# Designing a minibinder for a pyridoxamine 5'-phosphate oxidase N-terminal domain-containing protein

Target sequence: MPANAFASIDVEAIPRSLGEPDPAATAKIMDELDENCLAFLAHSPFCTIATSDAAGTCDNSPRGDYPGFVRALDPSTLVIPERLGNRLADSLQNIVQNGHIGMLCFVPGMSETLRINGTAIVTDDPALTAMLEQDHVTPQLAIVVRTEEVYLHCGRALLRGGIWDAEMQELADEVPSAGRIWASMSGLSTEVGDAIDEAVVVGNRSLY

Starting binder: SSEEVAALISLVASFLSNNVDVELDEDGYLVAYLPDGDDDEERRYSVDPNDPDEIVELIDFLIEHADDRFDEYYDR

Predicted complex (target, then binder):
């Protein structure tokens, strides 16, 4: 589709077409975590981080670890381990170029999500990386986040998506395997894809 | 492309926490340095990135190398 096949709306139309922002939702935006948000993080095993390079090209990357892995040094300062993964360089490169970060944190079984926006740096400071040890593995790097906006986001998207519903997990049976997807992206056969799937199974025996 | 295949195989090696280096040589072949039999020596293997059977064999070698390390580590 050509880029000009679809018209963008005027910025002024956004509030009119969607109504006014809910004042109660706006009033709940904090600049740091309170006790309840800290308790949310203490039980969260999964988040996404959004970063961008100096030109504004965005990346969105998952982070999964033990519940509470997003560690609070104080109510406005968070530390996240950078463990080995297949996309580490994109997020880290972005943070070095542009320190703005967006986070969306999840607790399984809870529809509401915690959103944290702020600034970040990447560090190898042993005082920080040592506190992030898990299963005898210390990450080489950590992301330090200074919070600027903290708020709880409504659960409608997760409820509509059924993300925690057990029957929705059956959708994975209808999706080509990860190996098949990776193989096709490189123009490789399904047999190569199946071999990649086996490698993933073996590699997943160790998460740390 | 051959570069894309090399990158994918390097990703596969990283899933397995392998010390195996996988790269392209001057002729465009995938090159891996794998253990040679039971010895600690490494041996250079060249694989045609346009031959899916050779790619599967390389992946199988990477899996076998990782299995030996996992078996030794987890004692099954």
């Amino acid at each position: 589709m050509p880029a000009n096949a679809f018209a963008s709306i005027d910025v002024e139309a956004i509030p009119r077409s969607l109504g006014e922002p809910d004042p109660a939702a706006t009033a709940k935006i904090m600049d740091e975590l309170d006790e309840n948000c800290l308790a949310f993080l203490a039980h969260s095993p999964f988040c996404t981080i959004a970063t961008s390079d100096a030109a504004g090209t965005c990346d969105n990357s998952p982070r999964g670890d033990y519940p509470g892995f997003v560690r609070a040094l104080d109510p406005s300062t968070l530390v996240i381990p950078e463990r080995l993964g297949n996309r580490l360089a994109d997020s880290l490169q972005n943070i070095v170029q542009n320190g703005h970060i967006g986070m969306l944190c999840f607790v399984p079984g809870m529809s509401e999500t915690l959103r944290i926006n702020g600034t970040a740096i990447v560090t190898d400071d042993p005082a920080l990386t040592a506190m992030l040890e898990q299963d005898h593995v210390t990450p080489q790097l950590a992301i330090v986040v200074r919070t600027e906006e903290v708020y709880l986001h409504c659960g409608r998207a997760l409820l509509r998506g059924g993300i925690w519903d057990a029957e929705m997990q059956e959708l994975a049976d209808e999706v080509p395997s990860a190996g098949r997807i990776w193989a096709s992206m490189s123009g490789l056969s399904t047999e190569v894809g199946d071999a990649i799937d086996e490698a993933v199974v073996v590699g997943n025996r160790s998460l740390y | 492309s051959s570069e894309e295949v090399a990158a994918l195989i390097s990703l596969v090696a990283s899933f397995l926490s392998n010390n195996v280096d996988v790269e392209l040589d001057e002729d465009g072949y995938l090159v891996a340095y794998l253990p040679d039999g039971d010895d600690d020596e490494e041996r250079r293997y060249s694989v045609d990135p346009n031959d899916p059977d050779e790619i599967v064999e390389l992946i199988d070698f990477l899996i076998e190398h990782a299995d030996d390390r996992f078996d030794e580590y987890y004692d099954r």

All structures and changes in binding described here are computed, and none has been confirmed by measurement.

## The binder's first helix

The first edit is E to R at position 4, where the glutamate grazes target M185 and S186. True or false: this strengthens predicted binding. False; it is essentially unchanged. Arginine grazes the same pair, suggesting that charge matters little here. The starting binder remains the parent sequence, the best design so far.

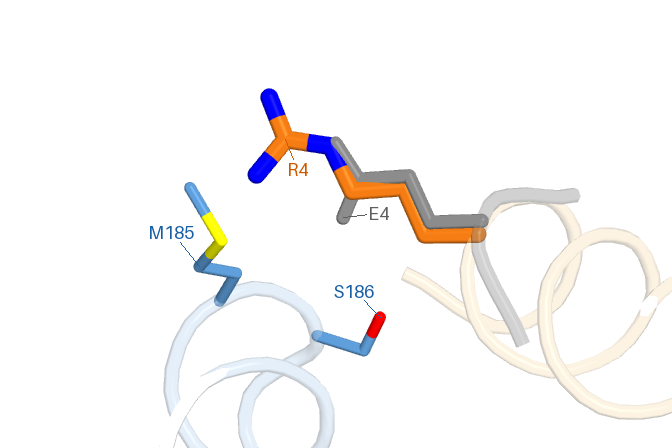
E to R at position 4 beside target M185 and S186, with the old side chain gray, the new one orange and target residues blue. The close-ups each come from a single predicted structure, whose polar contacts are dashed; the text follows the consensus of the predictions, so the two can differ.

Binder L8 rests against target W182 and I196, and binder L16 against A199 and V202. If we make L to G at position 8 and L to Q at position 16, do we lose predicted affinity? Yes, it falls sharply, and no reliable bound arrangement emerges. Removing one hydrophobic side chain and making another polar probably undermines the interface, though the blame cannot be divided.

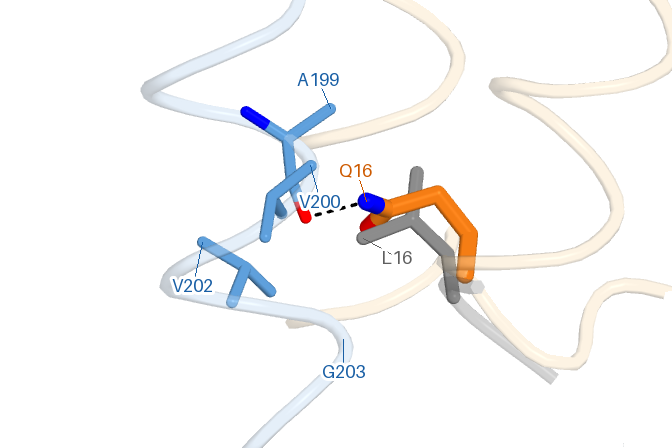
L to Q at position 16, with target A199, V200, V202 and G203.

## The second helix

Binder I63 packs against target E198 and A199, while binder D67 forms a salt bridge with R205. Does a variant with I to Q at position 63 and D to M at position 67 improve modelled binding? No, it is a regression. Q63 adds contact with V202 and a hydrogen bond to the A199 backbone. M67 touches V202 but cannot form the salt bridge, which passes to binder D71. These gains may not repay the loss of isoleucine or aspartate, but neither edit is tested alone.

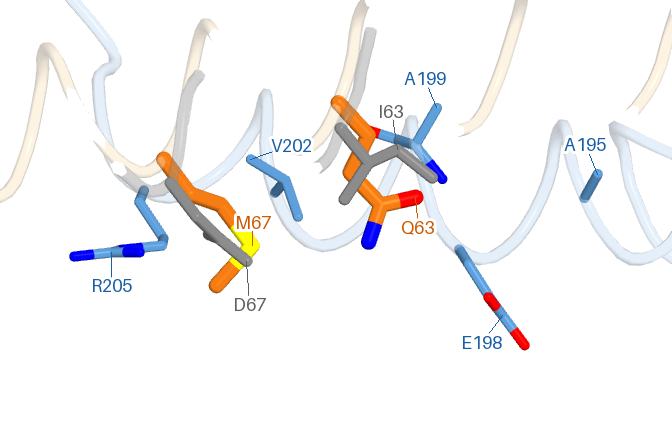
I to Q at position 63 and D to M at position 67, with target A195, E198, A199, V202 and R205.

Binder P52 only brushes target S189 and V192. True or false: P to E at position 52 strengthens predicted binding. True, it improves. E52 lies against L188, S189 and V192 and hydrogen bonds to both the backbone and side chain of S189, while binder V56 loses contact with E191. Glutamate probably helps by reaching polar groups that proline's ring cannot engage. This variant becomes the parent sequence.

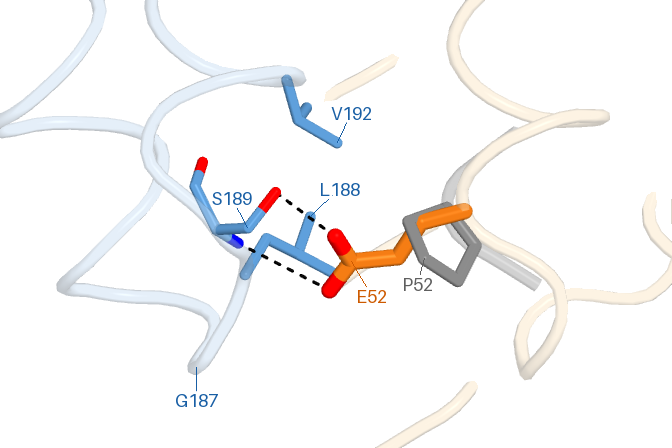
P to E at position 52, with target G187, L188, S189 and V192.

## Around the ends of the helices

Binder F15 sits against target W182 and V200. If we make F to W at position 15, do we lose predicted affinity? No, it is kept. Tryptophan retains both partners and adds I196, but the extra bulk apparently offers no advantage, and the parent sequence keeps F15.

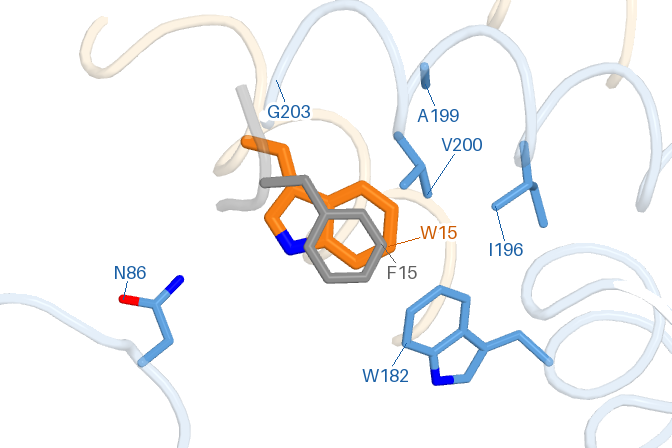
F to W at position 15, with target W182, I196, V200 and neighbors.

Binder V20, in a loop, has no steady target contact, and binder D67 pairs with target R205. Do V to Y at position 20 and D to E at position 67 improve computed binding? Yes, together they do. Y20 just brushes R87, while E67 keeps the salt bridge and also packs against V202. Glutamate's extra carbon may let it serve both partners, though neither edit can be credited alone. Both enter the parent sequence.

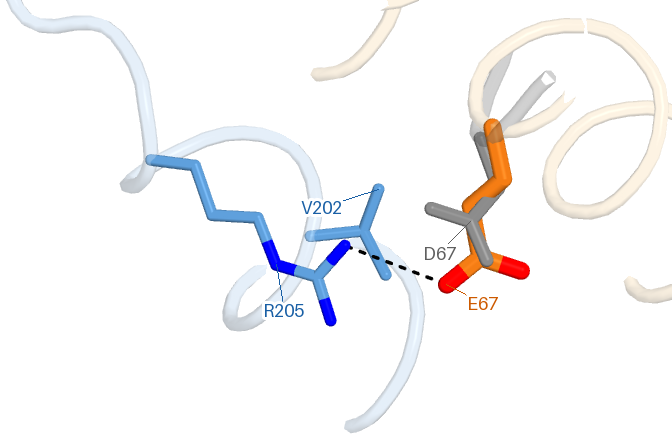
D to E at position 67, with target V202 and R205.

Binder N18, in a loop, touches target L84; binder S46, on the third strand, has no steady partner on the target. True or false: N to E at position 18 with S to T at position 46 strengthens predicted binding. False; it gets weaker. Neither new residue holds a target contact. A charged side chain may suit hydrophobic L84 poorly, although an effect of T46 on the binder's fold cannot be excluded.

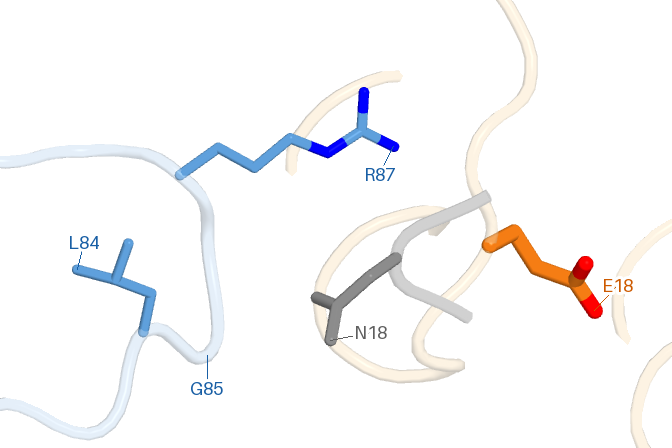
N to E at position 18, with target L84, G85 and R87.

Binder V5, in the first helix, packs against target L188, and binder F70, in a loop, against R205. If we make V to T at position 5 and F to Q at position 70, do we lose expected affinity? No, it holds about level. T5 only skims L188, while Q70 stays against R205 and hydrogen bonds to it and to the V202 backbone. Polar gains may offset lost packing. Neither edit is carried forward.

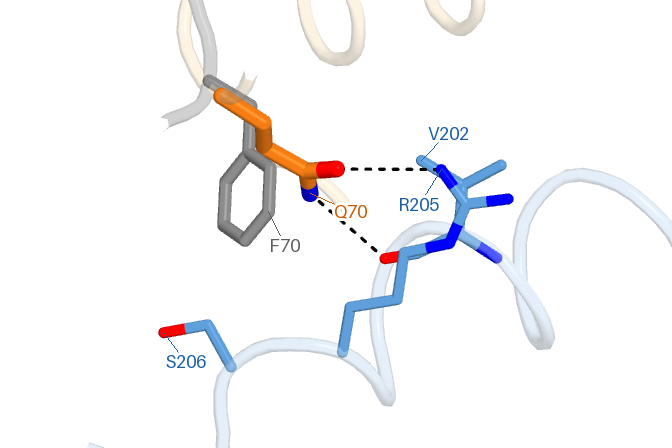
F to Q at position 70, with target V202, R205 and S206.

## The helical faces

Binder L8 meets target W182 and I196 from within the first helix. Does L to P at position 8 improve modelled binding? No, it is a large regression. The binder shifts, and P8 instead contacts S186, with a backbone hydrogen bond. Binder V5 leaves L188, and L16 leaves A199 and V202. Proline probably distorts the helix as well as removing leucine's packing, and new contacts elsewhere do not compensate.

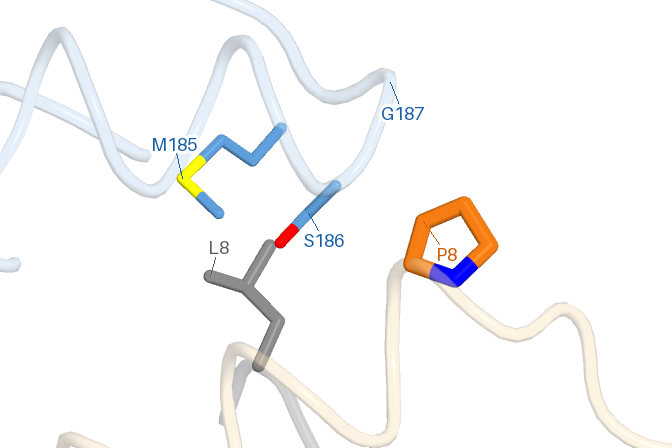
L to P at position 8, with the old binder overlaid on the new pose near target M185, S186 and G187.

Binder L11 touches target W182, and binder I55 touches V192. True or false: L to F at position 11 with I to L at position 55 strengthens predicted binding. False; it stays much the same. F11 keeps W182 and adds R87, while L55 trades V192 for L188. Both positions remain hydrophobic, which may explain the tolerance. The parent sequence stands.

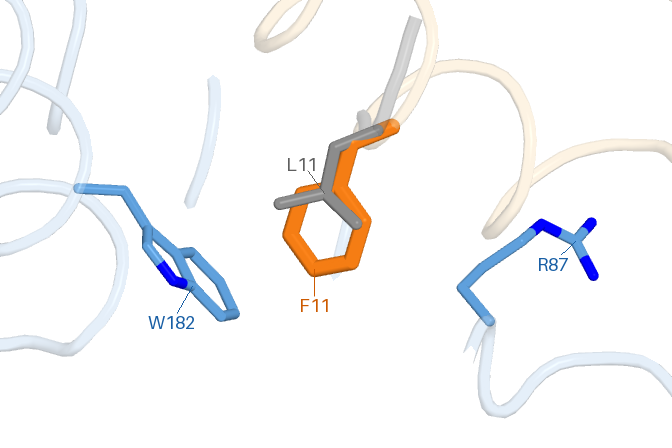
L to F at position 11, with target R87 and W182.

Binder I59, in the second helix, packs against target A195. If we make I to Y at position 59, do we lose predicted affinity? Yes, heavily, and the complex no longer has a dependable modelled structure. The small alanine likely lets the helices approach closely, leaving too little room for tyrosine.

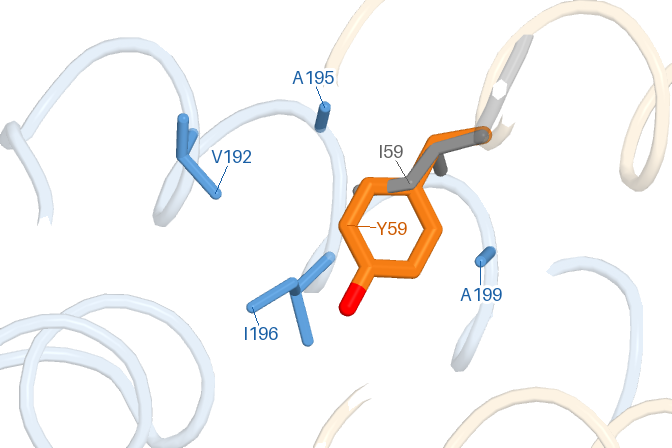
I to Y at position 59, with target V192, A195, I196 and A199.

Return to binder L11, against target W182. Does L to F at position 11 alone improve computed binding? No; it is neither better nor worse. F11 contacts only W182 this time, so either hydrophobic side chain seems adequate. The paired edit at position 55 was therefore probably close to neutral too. L11 stays.

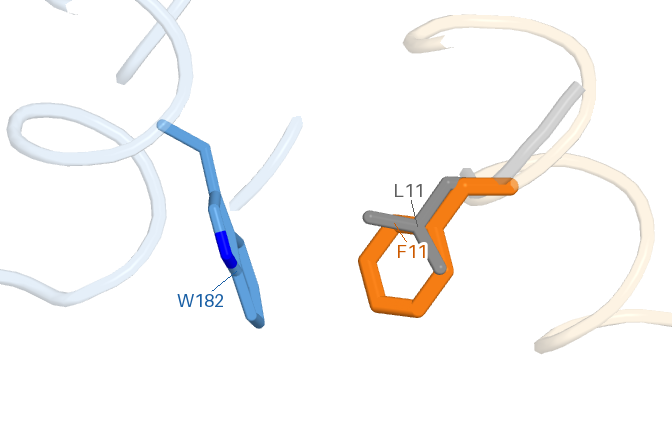
L to F at position 11, with target W182.

Binder E4 grazes target S186, and binder F70 rests against R205. True or false: E to Q at position 4 with F to Q at position 70 strengthens predicted binding. False; little changes. Q4 skims M185 and S186. Q70 again hydrogen bonds to the V202 backbone but now lacks contact with R205. Both positions appear permissive, and neither edit is adopted.

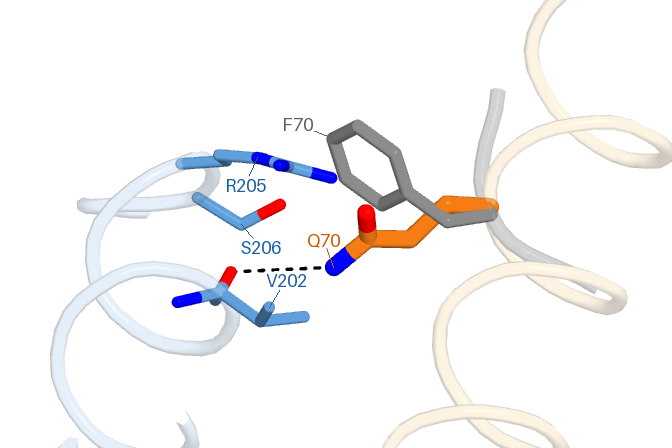
F to Q at position 70, with target V202, R205 and S206.

Binder F15 contacts target W182 and V200. If we make F to M at position 15, do we lose expected affinity? No, it is maintained, and methionine meets the same partners. Together with the tryptophan variant, this suggests that hydrophobic contact matters more here than an aromatic ring. The parent sequence is unchanged.

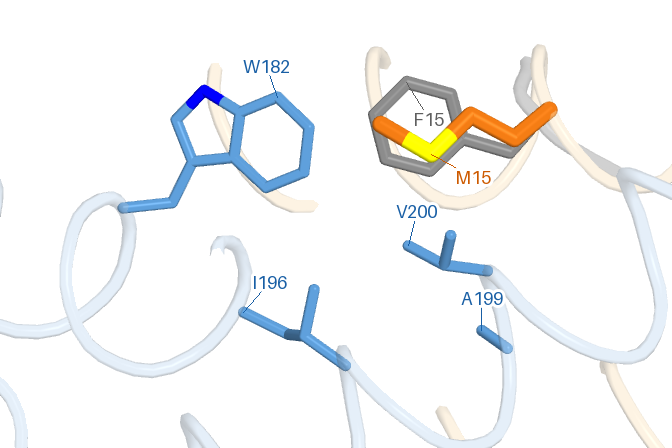
F to M at position 15, with target W182, I196, A199 and V200.

Binder V56, in the second helix, packs against target V192. Does V to D at position 56 improve modelled binding? No, it is far worse. D56 makes only glancing contact with E191, V192 and A195. The likely cost is a negative charge placed against a hydrophobic surface and near acidic E191.

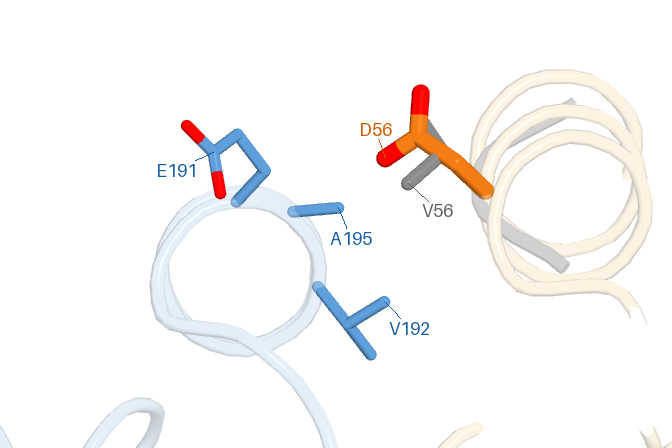
V to D at position 56, with target E191, V192 and A195.

## The whole interface

The best design carries V to Y at position 20, P to E at position 52 and D to E at position 67. It is predicted to bind far better than the starting binder, with a confidently modelled interface.

Final binder: SSEEVAALISLVASFLSNNYDVELDEDGYLVAYLPDGDDDEERRYSVDPNDEDEIVELIDFLIEHAEDRFDEYYDR

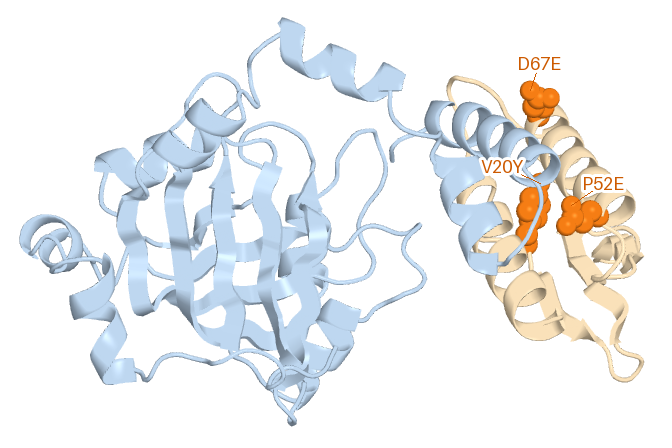
The final complex, with the target pale blue, the binder pale orange and the side chains that differ from the start as orange spheres.

The predictions favor a hydrophobic center. Binder L8, L11, V12, F15 and L16 cover target W182, I196, A199, V200 and V202, while binder I55, V56, I59 and I63 follow the helix from target V192 to V202. Position 11 accepts leucine or phenylalanine, and position 15 accepts phenylalanine, tryptophan or methionine. Positions 4 and 70 also tolerate change.

At the edges, the predictions favor glutamate at binder position 52, hydrogen bonding to target S189. They also favor glutamate at position 67, bridging to R205, though its benefit appears only alongside Y20.

They argue against proline at binder position 8, a bulky ring at 59 and a negative charge at 56. On evidence from paired edits only, they also favor keeping L16, N18 and I63 and avoiding glycine at position 8.